User: An arginine stands out on one helix of this site, on a rhodanese domain-containing protein from Galdieria. How does the nanobody meet it?

Target: MSVEVVPPKEAQKRVQKEGWKFLDVRTTEEYNQGHPSGSRCIPYMIKEGGEMKPNSSFLSEVRKVFQPSDKILISCQSGRRSSMAAKALKEAGYSQVADVDGGFSKWCSEQLDIEK

Starting nanobody: EVQLVESGGGLVQAGDSLRLSCTASGRITSSDAMAWFRQAPGKEREFVSVIALGNGRTDYADSVRGRFSISADSAKNTVYLQMNSLKPEDTAVYYCAVADLGRGYISRYASLYSHWGQGTQVTVSS

In silico complex, binder last:
């Protein structure tokens, strides 16, 4: 099942103008150092010591904040984590998800709105 | 998009050495980790070794620690697995994988790796 991939400028427009919600799947530490304006953080992976582990609560945490009918943009640092997270959401019944091309790195390089 | 190509597998006798290579095409960065996993007939895929490309941090499964060594050549986008003192129980298909785990982080969990090679067969006869 494929996931739509959109450029950061299109993603910002969808959040600002078209009712899309914004999910950042990076770690809480990454998110707190800076994130796309309007995004919420639910990590796809958890840091434990020097190792990354699966976040076994990822889907349950998403269900607390997002309904299956929501339009959801998903972003990570470079696109690889968010691609995996978007597939997991589609399999869990979230049919309107899109992945932000190039993640937060590209968001910053295009000088889009950031919050801390 | 990243593609991974393994090479260097073969048939050897117990006690021999082999060196596996995994070459990545496409975008690889210092936030990536590259790992080897293996799957023996009738068994589940298991972690072998990992290297974080940003700082060279490594880890190994206990069953291979001291015998296997992972290294990276960033100029060639290639990761190597040097396998010494091979045992029949090392017989498996060896897979290379990559994940964006953040600079300096590693993982033993196969589910976190987004891209996988096709695998290379290593067979160790007694």
């Amino acid at each position: 099942m494929s996931v739509e991939v959109v450029p950061p400028k299109e993603a910002q427009k969808r959040v600002q103008k078209e009712g899309w919600k914004f999910l950042d799947v990076r770690t809480t530490e990454e998110y707190n150092q800076g994130h796309p304006s309007g995004s919420r953080c639910i990590p796809y992976m958890i840091k434990e010591g020097g190792e990354m582990k699966p976040n076994s609560s990822f889907l349950s945490e998403v269900r607390k904040v997002f309904q299956p009918s929501d339009k959801i943009l998903i972003s990570c640092q470079s696109g690889r984590r968010s691609s995996m997270a978007a597939k997991a959401l589609k399999e869990a019944g979230y049919s309107q998800v899109a992945d932000v091309d190039g993640g937060f790195s590209k968001w910053c390089s295009e000088q889009l709105d950031i919050e801390k | 998009e990243v593609q991974l190509v393994e090479s260097g597998g073969g048939l050897v006798q117990a006690g021999d050495s082999l060196r596996l290579s995994c070459t990545a095409s496409g975008r690889i960065t210092s936030s990536d980790a590259m790992a080897w996993f293996r799957q023996a007939p009738g068994k589940e895929r298991e972690f072998v070794s990992v290297i974080a490309l940003g700082n060279g941090r490594t880890d190994y499964a206990d069953s291979v620690r001291g015998r296997f060594s992972i290294s990276a050549d960033s100029a060639k986008n290639t990761v190597y697995l040097q396998m010494n003192s091979l045992k029949p129980e090392d017989t498996a298909v060896y897979y290379c994988a990559v994940a964006d785990l953040g600079r300096g982080y590693i993982s033993r969990y196969a589910s976190l790796y987004s891209h996988w090679g096709q695998g290379t067969q290593v067979t160790v006869s007694s």

Advisor: That is target R80, numbering each chain sequentially rather than by an antibody scheme. Binder D32 in CDR1 forms a salt bridge with it, and D100 lies against it while hydrogen-bonding to target S78. Binder L101 and L112 cover the target's M45 and M52. All structures here, and all verdicts on whether binding rises, falls or holds, are computed rather than measured.

User: What does the first trial, Y105E/S114D, do?

Advisor: It scores above the start and becomes the working design. In CDR3, E105 replaces tyrosine's hydrogen bond to target K47 with a salt bridge, keeping contact with M52 but not G50. D114 still touches target M84 and adds a salt bridge to R80. Matching these positive charges plausibly outweighs the loss of backbone hydrogen bonds from binder R27 and I106, though neither mutation can be credited alone.

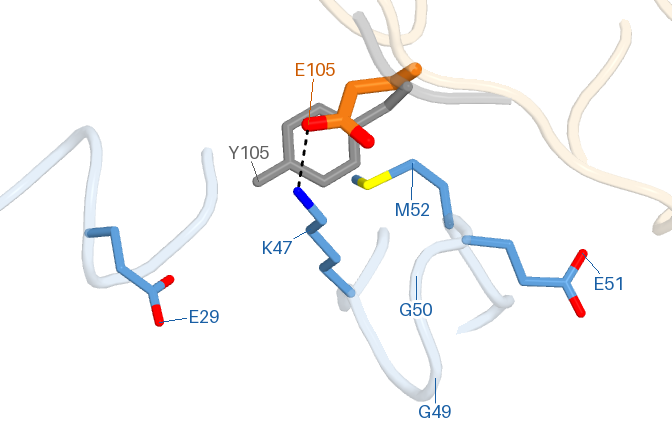
Y105E near target K47 and M52, with the old side chain gray, the new one orange and target residues blue. In every panel, a dashed line is a polar contact in that particular model; the description keeps to bonds found in a majority of the models.

User: What about S111F/L112E?

Advisor: It scores far below the working design, with no reliable pose. Binder S111 only grazed target P54 and M84, but L112 nestled against M45, M52, K53 and P54. A charge probably suits that largely greasy patch poorly, and phenylalanine may crowd its edge.

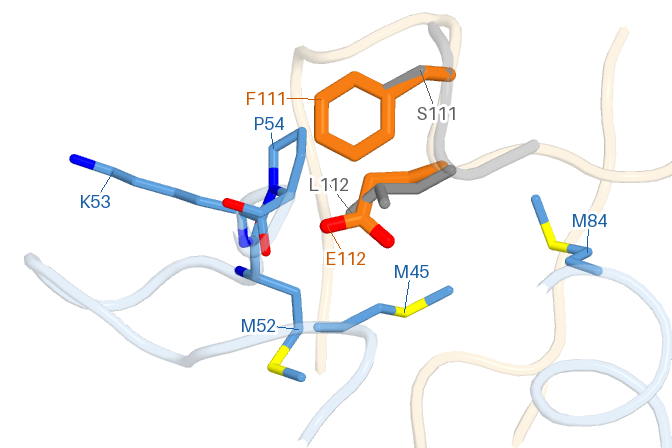
S111F/L112E overlaid on the earlier pose, near target M45, M52, P54 and M84.

User: And Y109F/L112D?

Advisor: The predicted effect is strongly negative, and the binder's placement becomes uncertain. Y109 rested on target E51, K53 and P54, and phenylalanine retains its ring. The likelier culprit is aspartate, short and charged, where leucine covered the methionines.

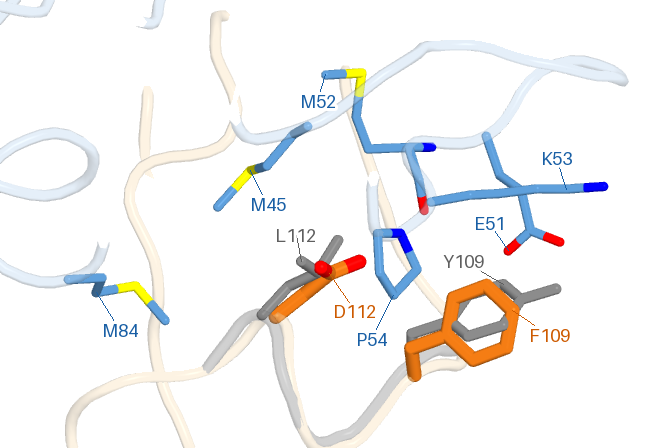
Y109F/L112D overlaid on the earlier pose, near target M45, M52, K53 and P54.

User: How does D32E/S107T/Y109R fare?

Advisor: The modelled interface deteriorates sharply, leaving no dependable pose. Lengthening D32 could disturb its bridge to target R80. Threonine adds a branch where S107 hydrogen-bonded to the backbone of target M52, and R109 brings positive charge toward target K53. Any of these could contribute.

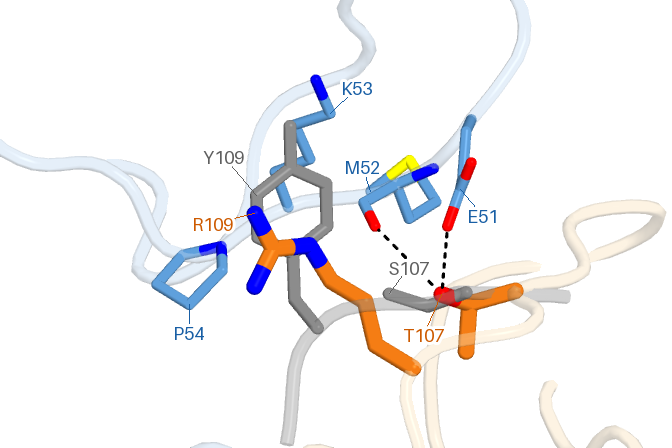
S107T and Y109R beside target E51, M52, K53 and P54.

User: What happens with D100P/Y113I?

Advisor: It is expected to reduce affinity greatly, and no convincing pose emerges. Proline cannot reproduce D100's side-chain hydrogen bond to target S78, and it constrains the loop. Y113 only brushed target M84, though it might support CDR3's shape.

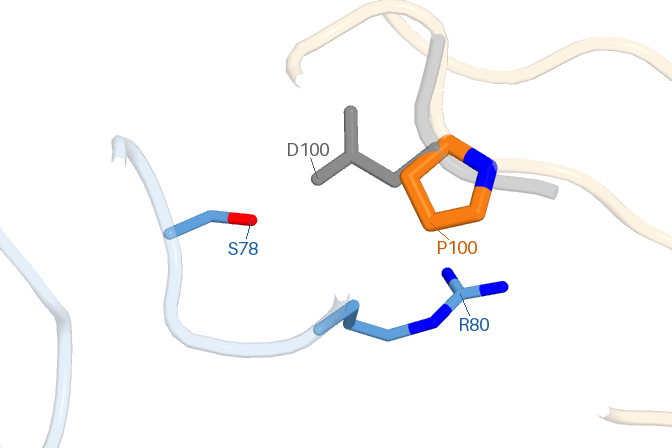
D100P overlaid on the earlier pose, near target S78 and R80.

User: And A99W/D100Q/L112I?

Advisor: This is predicted to be very harmful, with the docking left unresolved. Tryptophan adds bulk where A99 just reached target R80, glutamine removes D100's charge, and isoleucine reshapes the contact with the target's methionines. Their effects cannot be separated.

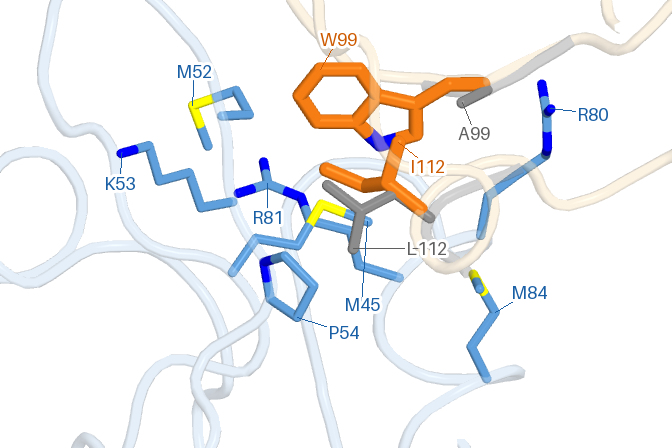
A99W and L112I overlaid on the earlier pose, near target M45, M52, R80 and R81.

User: What comes of V98Q/D100S?

Advisor: It scores far below the working design and has no trustworthy pose. V98 had little contact with target R80, so glutamine might act through the loop's base. Serine shortens and neutralizes position 100, probably a poor match for target S78 and the neighbouring arginines.

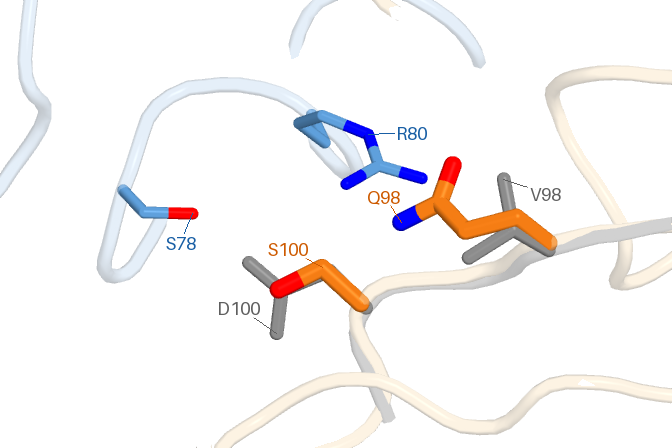
V98Q/D100S overlaid on the earlier pose, near target S78 and R80.

User: How about S107H/L112T?

Advisor: The modelled interface deteriorates badly, and the pose is unreliable. Both original residues touched target M52. Histidine may be too large for serine's close approach to that backbone, while threonine offers less nonpolar surface than leucine.

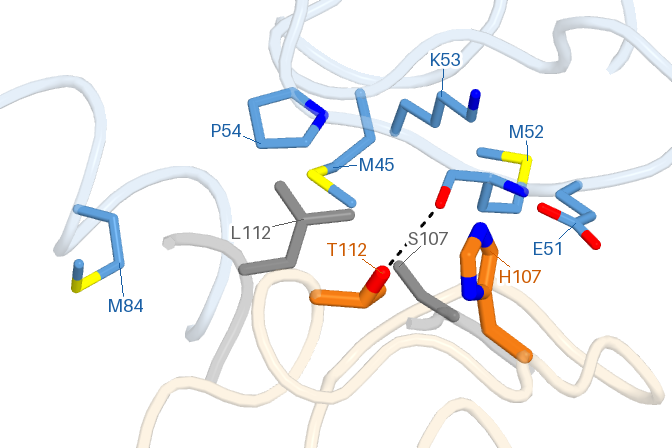
S107H/L112T around target M45, M52, K53 and P54.

User: What does D100P/Y109K give?

Advisor: A large negative effect is predicted, with no settled pose. Proline again removes the carboxylate that bonded to target S78, and lysine replaces a ring lying on target K53 with a charge that could repel it.

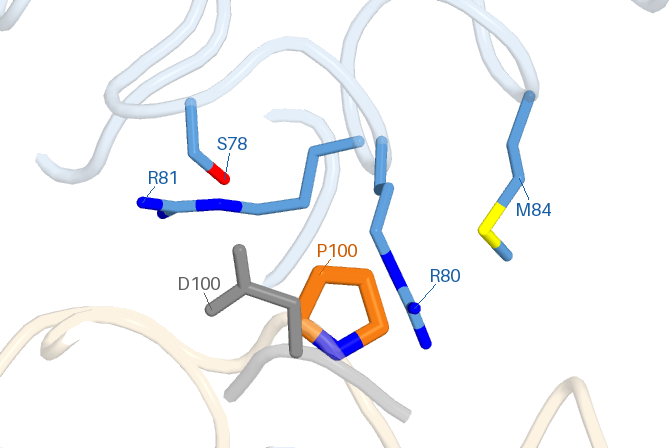
D100P near target S78, R80 and R81.

User: And S31D/R103D/Y109E?

Advisor: It is expected to enhance affinity, and all three mutations join the working design. E109 keeps contact with target K53 and P54 and adds a salt bridge to K53, suggesting that charge matters more here than the ring. D31 gains a hydrogen bond to target S78, while position 103 has no lasting contact before or after. Binder D100 also picks up a salt bridge to target R81, although binder R57 now sits near the like-charged target K47. The credit belongs to the set.

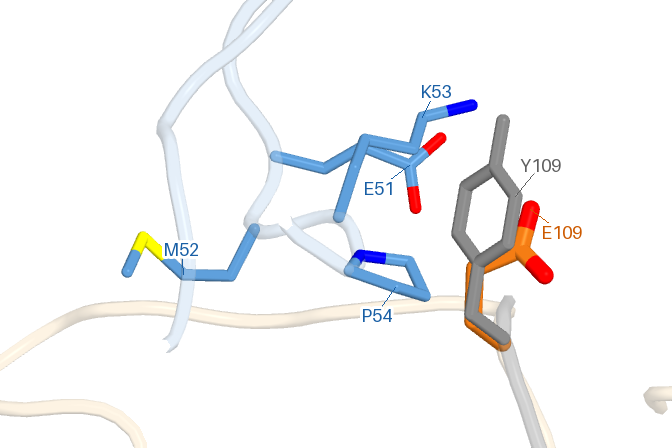
Y109E beside target E51, K53 and P54.

User: What about G102L/L112D?

Advisor: It is predicted to be very harmful, and no credible pose remains. Binder G102 lay at the fringe of target E30 and R81, where leucine may not fit. Aspartate at 112 again puts charge against the methionines, so extra acidity seems to depend on location.

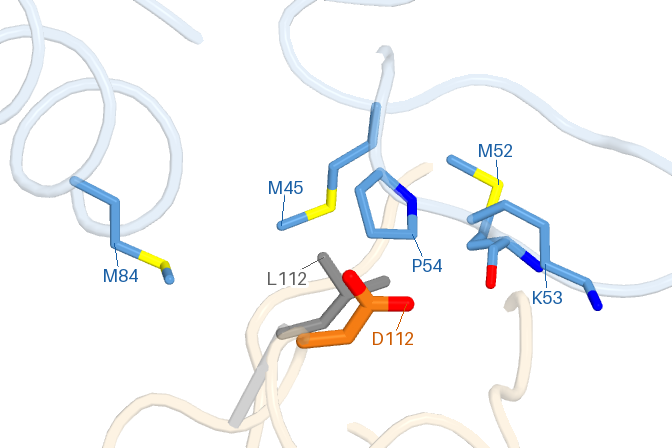
L112D overlaid on the earlier pose, near target M45, M52 and P54.

User: How does D100S/D114I turn out?

Advisor: It scores far below the working design. S100 still touches target R80 but loses the hydrogen bonds to S78 and the R80 backbone, along with the bridge to R81. I114 keeps contact with target M84 but gives up the bridge to R80. Binder R27 regains a backbone hydrogen bond to R80, apparently too little to replace two acids.

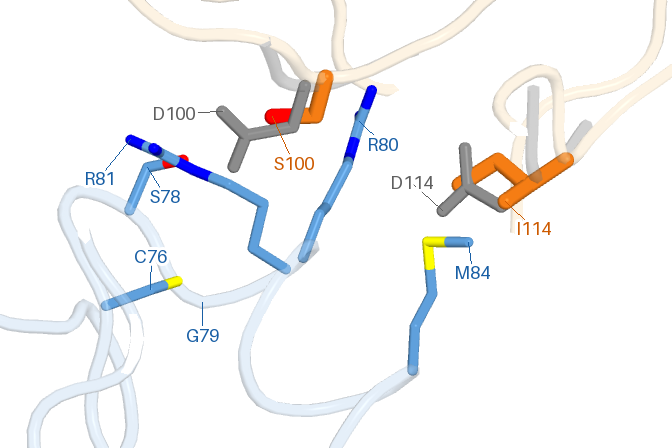
D100S/D114I near target S78, R80, R81 and M84.

User: And R108K/H115W?

Advisor: The predicted effect is negative. K108 keeps arginine's contact with target E51 and adds a hydrogen bond through its backbone, whereas W115 scarcely reaches target R80, which histidine lay against. That loosening may be the cost, but the contacts do not settle it.

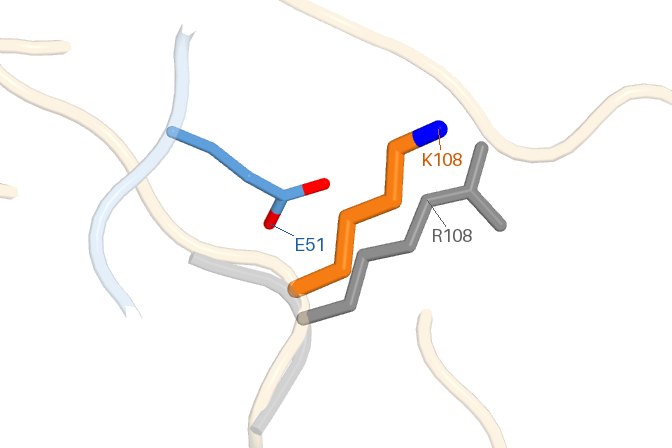
R108K beside target E51.

User: What does V98W/D100K do?

Advisor: It is expected to reduce affinity sharply, and the pose becomes uncertain. Lysine reverses the charge that paired with target R81, probably inviting repulsion from both arginines. Tryptophan may also crowd the loop where valine skimmed target R80.

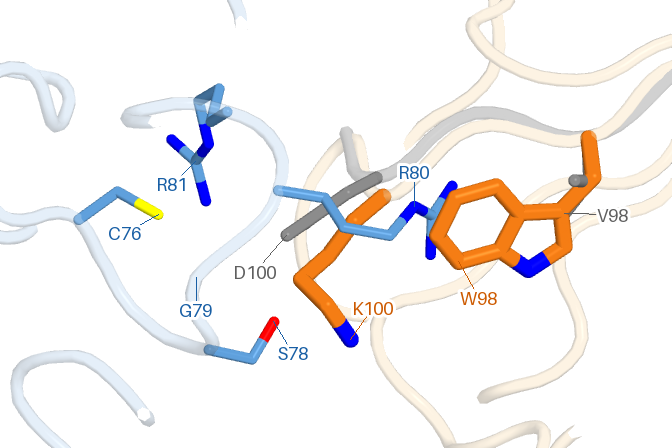
V98W/D100K overlaid on the earlier pose, near target S78, R80 and R81.

User: What about D100E/H115Y?

Advisor: The modelled interface improves, and both mutations are kept. E100 retains the hydrogen bond to target S78 and the bridge to R81, and now hydrogen-bonds along the backbone from Q77 through R81. Its extra methylene seems to carry the carboxylate into the loop leading into the helix, where backbone NH groups can cradle an anion. Y115 rests on target R80 as histidine did, and its share of the gain is unknown. Binder D31 now touches target Q77 but also approaches the like-charged E30.

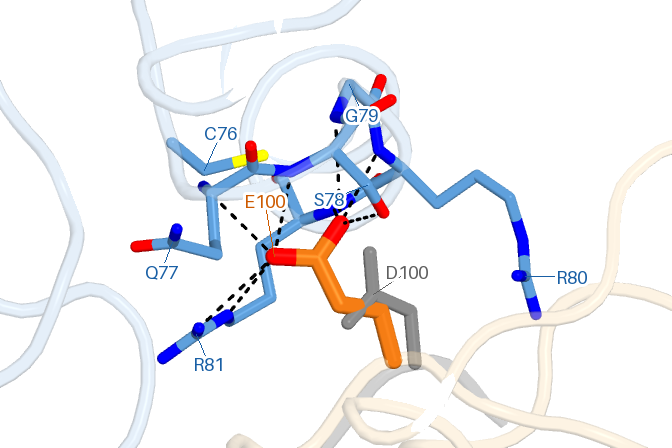
D100E beside the target loop from C76 to R81.

User: Which design is best overall?

Advisor: The one combining S31D/D100E/R103D/Y105E/Y109E/S114D/H115Y. It scores far above the start, with a confidently predicted interface.

Final nanobody: EVQLVESGGGLVQAGDSLRLSCTASGRITSDDAMAWFRQAPGKEREFVSVIALGNGRTDYADSVRGRFSISADSAKNTVYLQMNSLKPEDTAVYYCAVAELGDGEISREASLYDYWGQGTQVTVSS

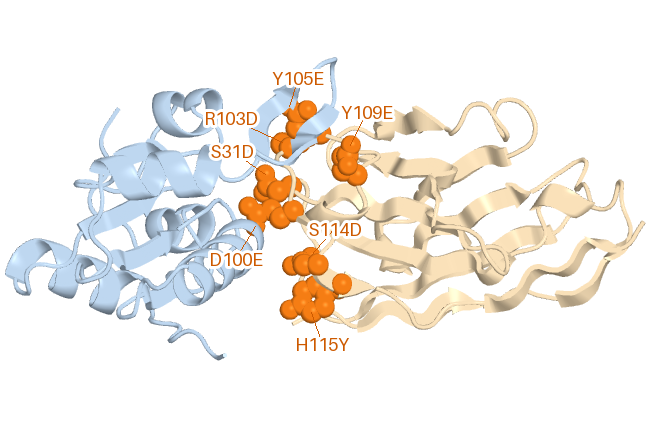
The final complex, with the target pale blue, the binder pale orange and side chains that differ from the start as orange spheres.

User: So what does this target want from a binder?

Advisor: The predictions favor acids facing its positive charges, around a nonpolar core. Binder E100 fills the target's Q77 to R81 loop, D32 and D114 pair with target R80, E105 with K47, and E109 with K53. Binder L101 and L112 cover the target's methionines, a small S107 meets the M52 backbone, and Y115 lies on R80.

The predictions argue against neutral or positive residues at binder position 100, positive ones at 109, and replacing L112, especially with an acid. Added bulk at 98, 99, 102, 107 or 111 is also suspect. Because every trial combines mutations, these preferences are inferences, best supported where they recur, at 100 and 112.